The target is a DUF1643 domain-containing protein from Paenibacillus.

Target sequence: MVYTEEKIIESTAVMADNYQYRYRLTRIWDRKKEVVGVIMLNPSKANSLKTDNTIMNLTNYLIEKGYGGVDIVNMYAYMCRDPKKLKHRDQSFEALNNDYITQVADKRNIFIIAWRHKENIRRKREIENLLLPYASKLRCFEDNEGKSPRHPLHISDKWKIVPYSFRFRK

Starting binder sequence: MSGMTEEELEELLLEVWAMQQVAAKAYLKLEAKINASGGKGSEADRQRLAAIFEEIRELVALSNEIFDEIERLQ

Predicted structure:
């Protein structure tokens, strides 16, 4: 039997400086289900309409796990595909990013740390300080080999969402 | 910052980050007010917005200096 299915995805992006910075990208496909917060390194291409491979793969994973949306923030708001270009960011525009990180962590019951272990220690310390009030909400992705935290670019249905604990480096 | 202990620098860093967050919230609130008026906020409001942005720049620079000194002591 042939049938038509219609779904609406609500998409909101908070941008600055002529699309050079993305502070937040929210996509909700089922308001009756849990929306999760996710923090990654930096945005590459996606805005309120355009997607990218990471956003696509993350969205499909969350749909299959029974979630209704994703609320994305980043360690850096500067939009670039190559992380080496992050050096061109304006630190004042970046300072505004912290407020969006805390807004998402406060609003959502689950906040997934989706940066890699090797990311800049100074920025990680700053964000972990911002997230102290939300420690019980923190999660991360664990891959098939038990490695965590993982960035979701290659996320598969076998990956798990597990608790994340702060680590204080010496 | 010369002569400060690592513990004193850590405490100062946390204070500077807190000041940065307060300034960022003030900036975003004022910007939202200007946007709600169709982008035609008063000249005083635009001057204040620019002043807060400069304060943020200075606080970010200070946090970087403090963190550089902490790293030097480690």
């Amino acid at each position: 039997m042939v049938y038509t299915e219609e779904k609406i995805i609500e998409s909101t992006a908070v941008m600055a400086d002529n699309y050079q910075y993305r502070y937040r990208l929210t996509r909700i496909w089922d308001r009756k289900k849990e929306v999760v917060g996710v923090i990654m390194l930096n945005p590459s291409k996606a805005n309120s309409l355009k997607t990218d491979n990471t956003i696509m793969n993350l969205t499909n994973y969350l749909i299959e796990k029974g979630y209704g949306g994703v609320d994305i923030v980043n360690m850096y708001a500067y939009m670039c595909r190559d992380p080496k270009k992050l050096k061109h960011r304006d630190q004042s525009f970046e300072a505004l990013n912290n407020d969006y990180i805390t807004q998402v962590a406060d609003k959502r019951n689950i906040f997934i740390i989706a940066w890699r272990h090797k990311e800049n220690i100074r920025r990680k310390r700053e964000i972990e300080n911002l997230l102290l009030p939300y420690a019980s909400k923190l999660r991360c992705f664990e891959d098939n080999e038990g490695k965590s935290p993982r960035h979701p670019l290659h996320i598969s249905d076998k990956w798990k969402i597990v608790p994340y604990s702060f680590r204080f480096r010496k | 910052m010369s002569g400060m202990t690592e513990e004193e620098l850590e405490e100062l860093l946390l204070e500077v980050w807190a000041m940065q967050q307060v300034a960022a919230k003030a900036y975003l609130k004022l910007e939202a007010k200007i946007n709600a008026s169709g982008g035609k906020g008063s000249e005083a409001d635009r001057q204040r917005l620019a002043a807060i942005f400069e304060e943020i720049r200075e606080l970010v620079a200070l946090s970087n200096e403090i963190f550089d000194e902490i790293e030097r002591l480690q």

Every structure and binding effect described here is a computational prediction, not a measurement.

How does F53W rate as a change to the binder's predicted binding?

Result: Neutral, most likely. Phe53, in the binder's second helix, rests against target Ser92 and Phe93. The larger tryptophan keeps both and reaches Leu96 too, without evident benefit. The starting design remains the parent sequence.

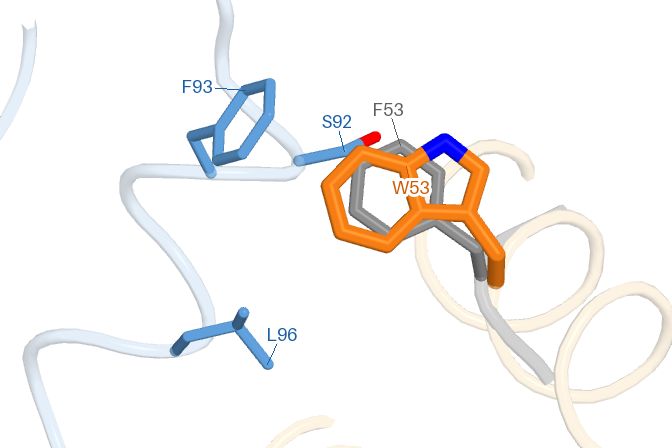
F53W beside target Ser92, Phe93 and Leu96, with the old side chain in gray, the new one in orange and target residues in blue. Throughout, dashed lines are the polar contacts of just the one model drawn; some don't hold up in repeat predictions, and the text doesn't count them.

Would the F53M mutant be expected to bind better or worse than the parent sequence?

Result: Neither; about the same. Methionine keeps target Ser92 but loses Phe93, while binder Arg57 settles against Ser92, perhaps compensating. Phe53 stays.

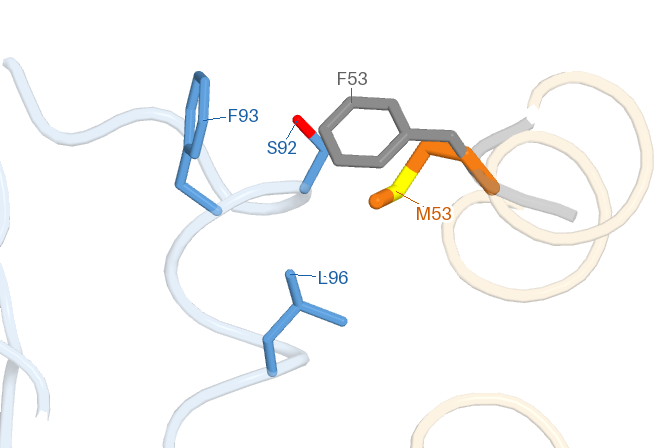
F53M with target Ser92, Phe93 and Leu96.

Does N64D cost any predicted binding?

Result: No, it gains binding. Asn64, in the second helix, hydrogen-bonds to target Gln91 and Arg122. Aspartate trades these bonds for a salt bridge with Arg122, and binder Phe53 and Arg57 gain backbone hydrogen bonds with target Ser92. A negative charge plausibly suits the arginine better than a neutral amide does. This mutant becomes the parent sequence.

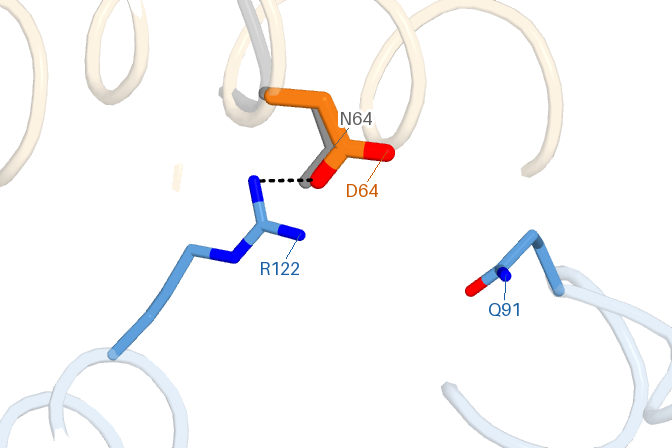
N64D with target Gln91 and Arg122.

Is the predicted effect of F67T on affinity enhancing, neutral or detrimental?

Result: Strongly detrimental. Phe67, late in the second helix, lies against target Arg122 and Arg125, whereas the short threonine makes no lasting contact. The binder repositions: its Trp17 leaves target Arg125 and Glu126, and its Gln21 leaves Leu130 and hydrogen-bonds to the backbone of Ala95. The ring seems to anchor this end of the interface, and it is retained.

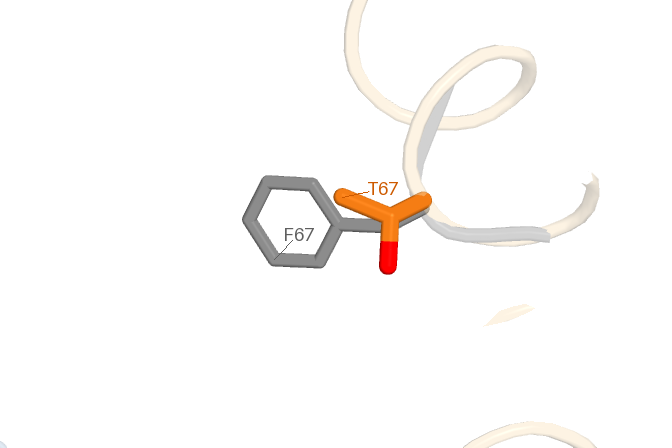
F67T, with the old binder laid onto the new pose and no target residue close enough to draw.

Does F53L+V60I+F67D sacrifice predicted binding strength?

Result: Yes, strength is sacrificed. In the second helix, Leu53 still touches target Ser92 but gives up the backbone hydrogen bond to it and the contact with Phe93. Ile60 meets target Gln91 as valine did. Asp67 stays against target Arg122 and forms a salt bridge with Arg125, which binder Trp17 no longer touches. Losing the aromatic rings may outweigh the new charge pair, but no single substitution can be blamed. None is kept.

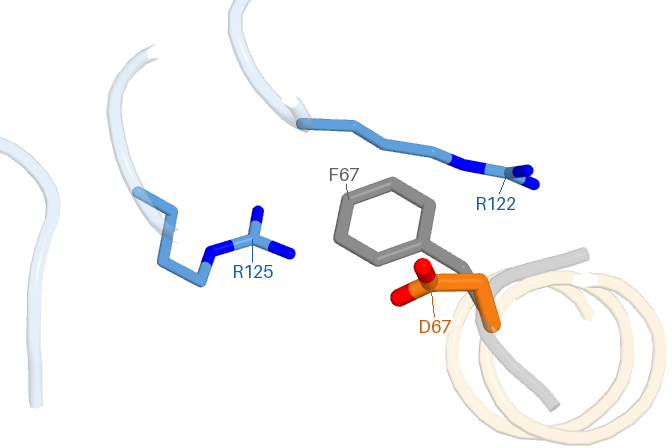
F67D, from the combined mutant, with target Arg122 and Arg125.

How should F67L be rated for its effect on modelled binding?

Result: Very harmful, most likely. Leucine keeps target Arg122 but loses Arg125. Hydrophobicity alone therefore seems insufficient: a flat ring can lie along both arginine side chains in a way a branched one cannot. The parent sequence is unchanged.

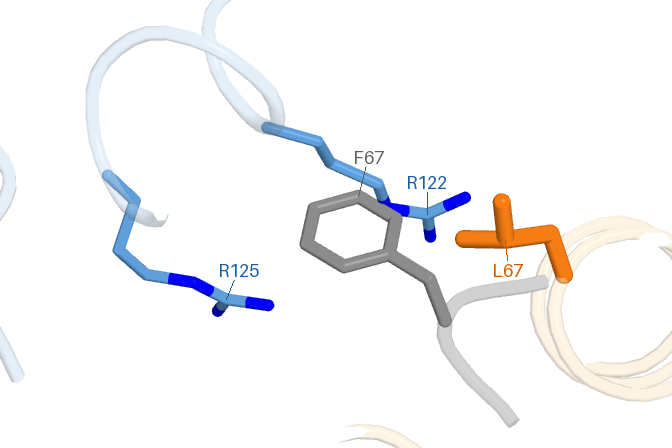
F67L with target Arg122 and Arg125.

Is the Q20E+F53V+R57E mutant predicted to bind better or worse than the parent sequence?

Result: Far worse. The mutant cannot be placed reliably on the target, so only the old contacts offer clues. Gln20, in the first helix, grazes target Glu126; Phe53 covers Ser92 and Phe93; and Arg57 forms a salt bridge with Asp90. Shrinking the ring and reversing the charge facing Asp90 are plausible causes, though neither is isolated. All three substitutions are dropped.

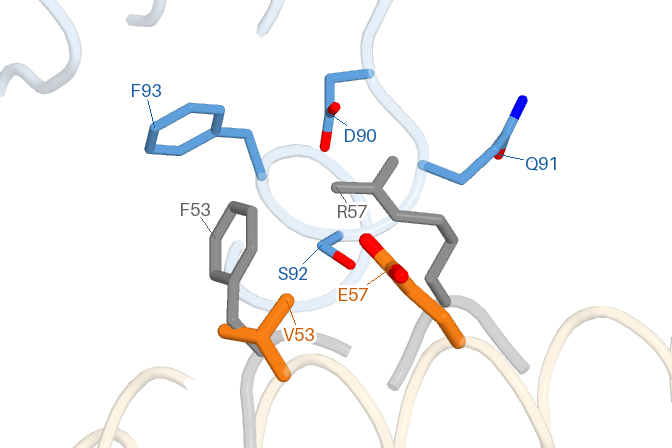
F53V and R57E, laid onto the earlier design's pose, with target Asp90, Gln91, Ser92 and Phe93.

Does K25D cost anything in computed binding?

Result: No cost; binding holds about level. Lys25, in the first helix, forms a salt bridge with target Asp99, and aspartate puts a like charge there instead. Binder Asp64 also gains packing against target Arg122. The contacts do not readily explain this tolerance, but the lysine's bridge appears dispensable. With nothing gained, Lys25 stays.

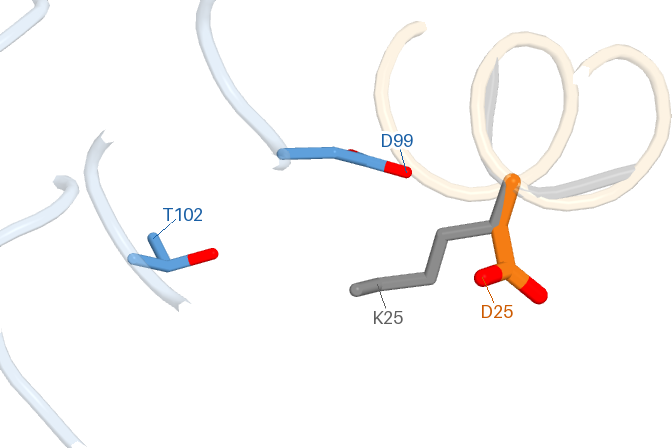
K25D with target Asp99 and Thr102.

How is the predicted effect of Q20E+Q21R+K40P on affinity best classified?

Result: Enhancing. In the first helix, Arg21 keeps the glutamine's contact with target Leu130 and adds a hydrogen bond to Thr102. Glu20 brings a like charge near target Glu126, and loop position 40 has no lasting target contact as lysine or proline. Arginine's longer reach may help, and proline may stiffen the loop, but the credit cannot be divided. All three enter the parent sequence.

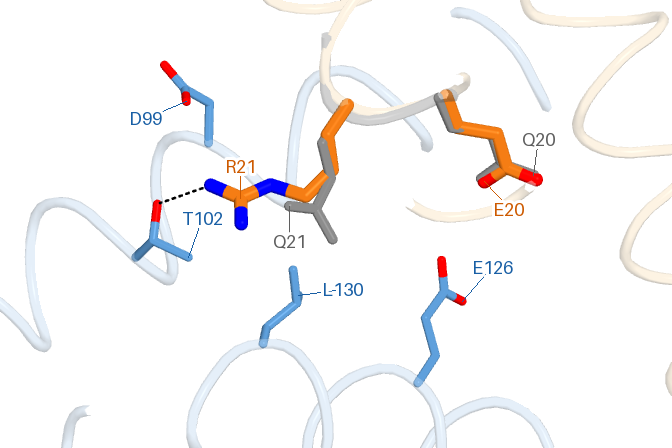
Q21R and Q20E with target Asp99, Thr102, Glu126 and Leu130.

Is binding strength expected to be sacrificed by L28N?

Result: Yes, a great deal. Leu28, in the first helix, nestles against target Leu96, Asp99 and Tyr100. Asparagine still touches Tyr100 and hydrogen-bonds to Asp99 and the backbone of Leu96. However, the binder moves, separating its Trp17 from target Asn129, its Arg21 from Thr102 and its Phe53 from Asp90. Polar bonds apparently cannot replace nonpolar packing on this patch, so Leu28 is retained.

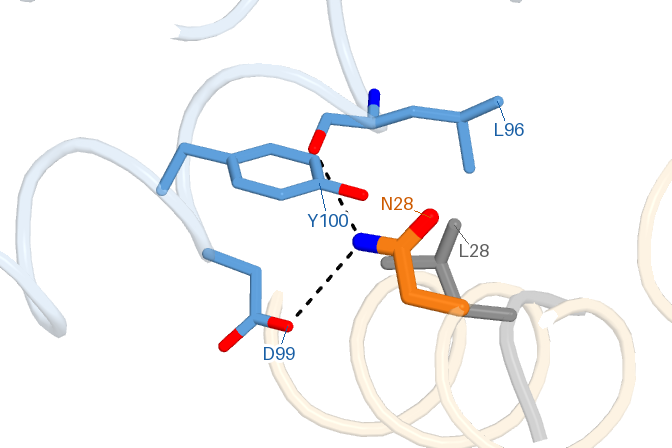
L28N with target Leu96, Asp99 and Tyr100.

What rating does K25L+Y27W+F67Y earn for predicted binding?

Result: Very harmful, most likely, and no dependable bound arrangement emerges. In the parent sequence, Lys25 pairs with target Asp99, first-helix Tyr27 leans on Leu96, and Phe67 spans Arg122 and Arg125. Since K25D is tolerated, the lost salt bridge is an unlikely sole cause. The bulkier tryptophan or the tyrosine's hydroxyl may fit poorly, but neither is tested alone. The mutant is set aside.

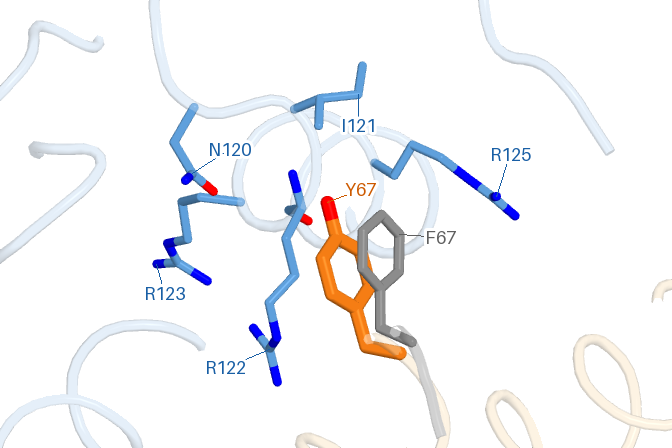
F67Y, laid onto the earlier design's pose, with target Asn120, Ile121, Arg122, Arg123 and Arg125.

Would F53L alone be expected to bind better or worse than the parent sequence?

Result: Far worse. Phe53 now touches target Asp90, Ser92 and Phe93, while leucine reaches only Ser92. The backbone hydrogen bonds between that serine and binder positions 53 and 57 disappear, as does the bond from binder Arg21 to target Thr102. Methionine also loses Phe93 yet is tolerated in the starting design, so leucine's branched shape or the changed parent sequence may matter. Phe53 stays.

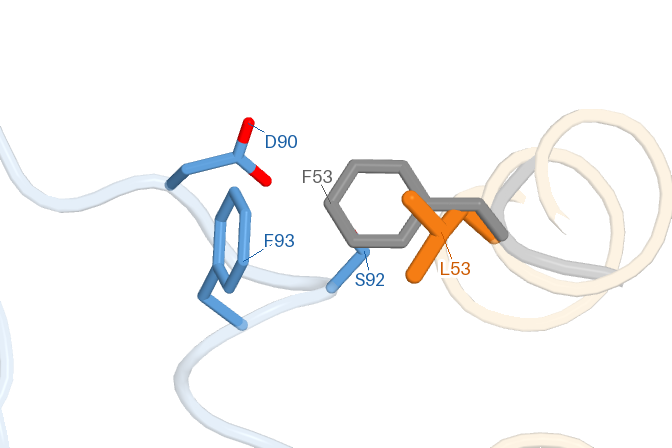
F53L with target Asp90, Ser92 and Phe93.

Does S63K carry a cost in modelled binding?

Result: No, binding improves. Ser63, in the second helix, only brushes target Arg122, whereas lysine reaches Glu126 and forms a salt bridge. This probably helps, and may also ease the repulsion between that glutamate and binder Glu20. Elsewhere, binder Glu10 pairs with target Arg125, Glu20 meets Ala95 and Phe53 meets Leu96. Binder Arg21, Phe53 and Arg57 lose their respective links to target Thr102, Asp90 and, through the backbone, Ser92. This mutant becomes the parent sequence.

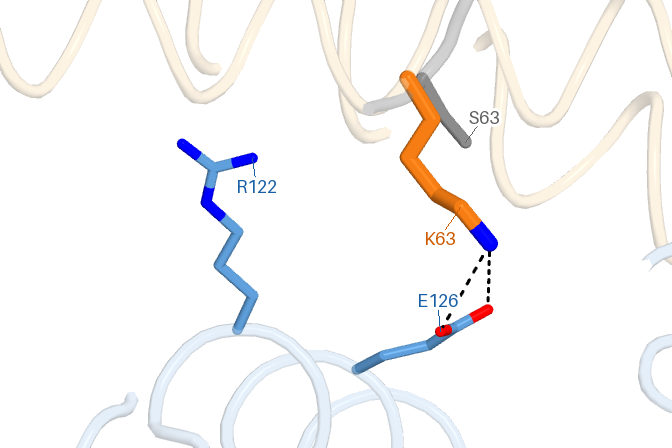
S63K with target Arg122 and Glu126.

Does A24L+F53L+V60L count as enhancing, neutral or detrimental to predicted affinity?

Result: Strongly detrimental. Leu24, in the first helix, keeps target Leu96, Leu60 keeps Gln91, and both add Ala95. Leu53 loses target Phe93, Leu96 and the backbone hydrogen bond to Ser92. Binder Glu20 leaves target Ala95 and bonds to Asn98, but binder Arg21 loses a salt bridge with Asp99 and Ile56 leaves Ser92. F53L is already damaging alone and could account for this, so the other leucines cannot be judged separately. None is carried forward.

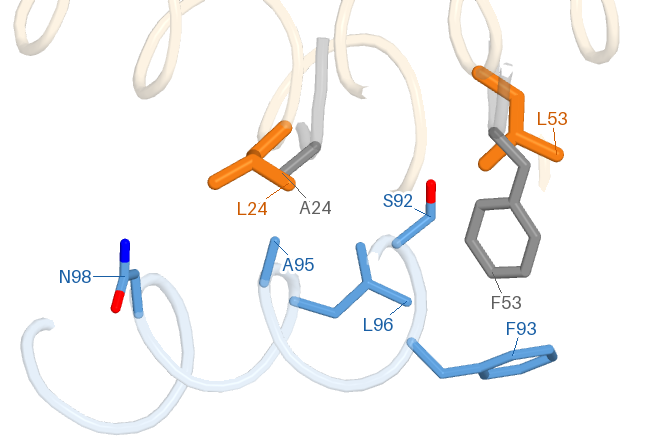
F53L and A24L with target Ser92, Phe93, Ala95, Leu96 and Asn98.

Does A24K give up predicted binding strength?

Result: Yes, heavily, and the mutant finds no reliable placement on the target. Ala24 sits directly against target Leu96. A long, charged lysine probably lacks both room and a suitable partner on that nonpolar surface. Ala24 is retained.

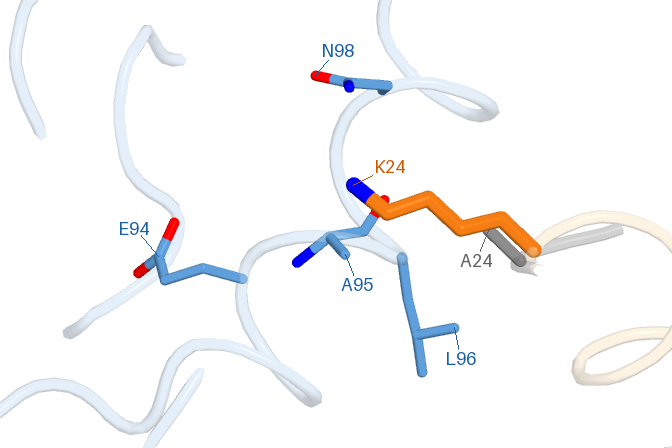
A24K, laid onto the earlier design's pose, with target Glu94, Ala95, Leu96 and Asn98.

The best design overall carries Q20E+Q21R+K40P+S63K+N64D. It is predicted to bind far better than the starting design, and its interface is modelled with confidence.

Final binder sequence: MSGMTEEELEELLLEVWAMERVAAKAYLKLEAKINASGGPGSEADRQRLAAIFEEIRELVALKDEIFDEIERLQ

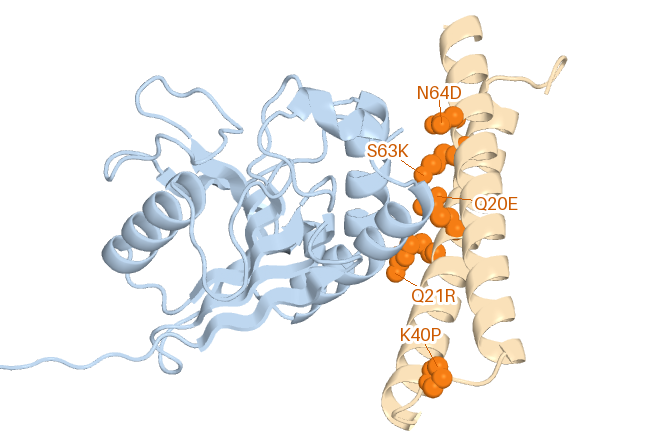
The final complex, with the target in pale blue, the binder in pale orange and side chains that differ from the start as orange spheres.

The predictions favor a binder that covers the target's Ser92, Phe93, Leu96 and Tyr100 with well-fitted, largely nonpolar side chains. On the binder, that means a small Ala24, a hydrophobic Leu28 and Phe53, supported by Tyr27, Ile56 and Val60. Tryptophan and methionine are tolerated at position 53 in the starting design, without gain. At the other end, the predictions favor Phe67 across target Arg122 and Arg125, with binder Trp17, never substituted, against target Arg125, Glu126 and Asn129.

Around these anchors, they favor complementary charge: binder Asp64 joins Asp68 and Glu71 at target Arg122, and binder Lys63 pairs with target Glu126. Binder Arg21 and Arg57 meet target Asp99 and Asp90, though their individual worth is untested, and the charge at binder position 25 seems to matter little. The substitutions to avoid, on these predictions, are lysine at 24, asparagine at 28, leucine at 53, and threonine or leucine at 67.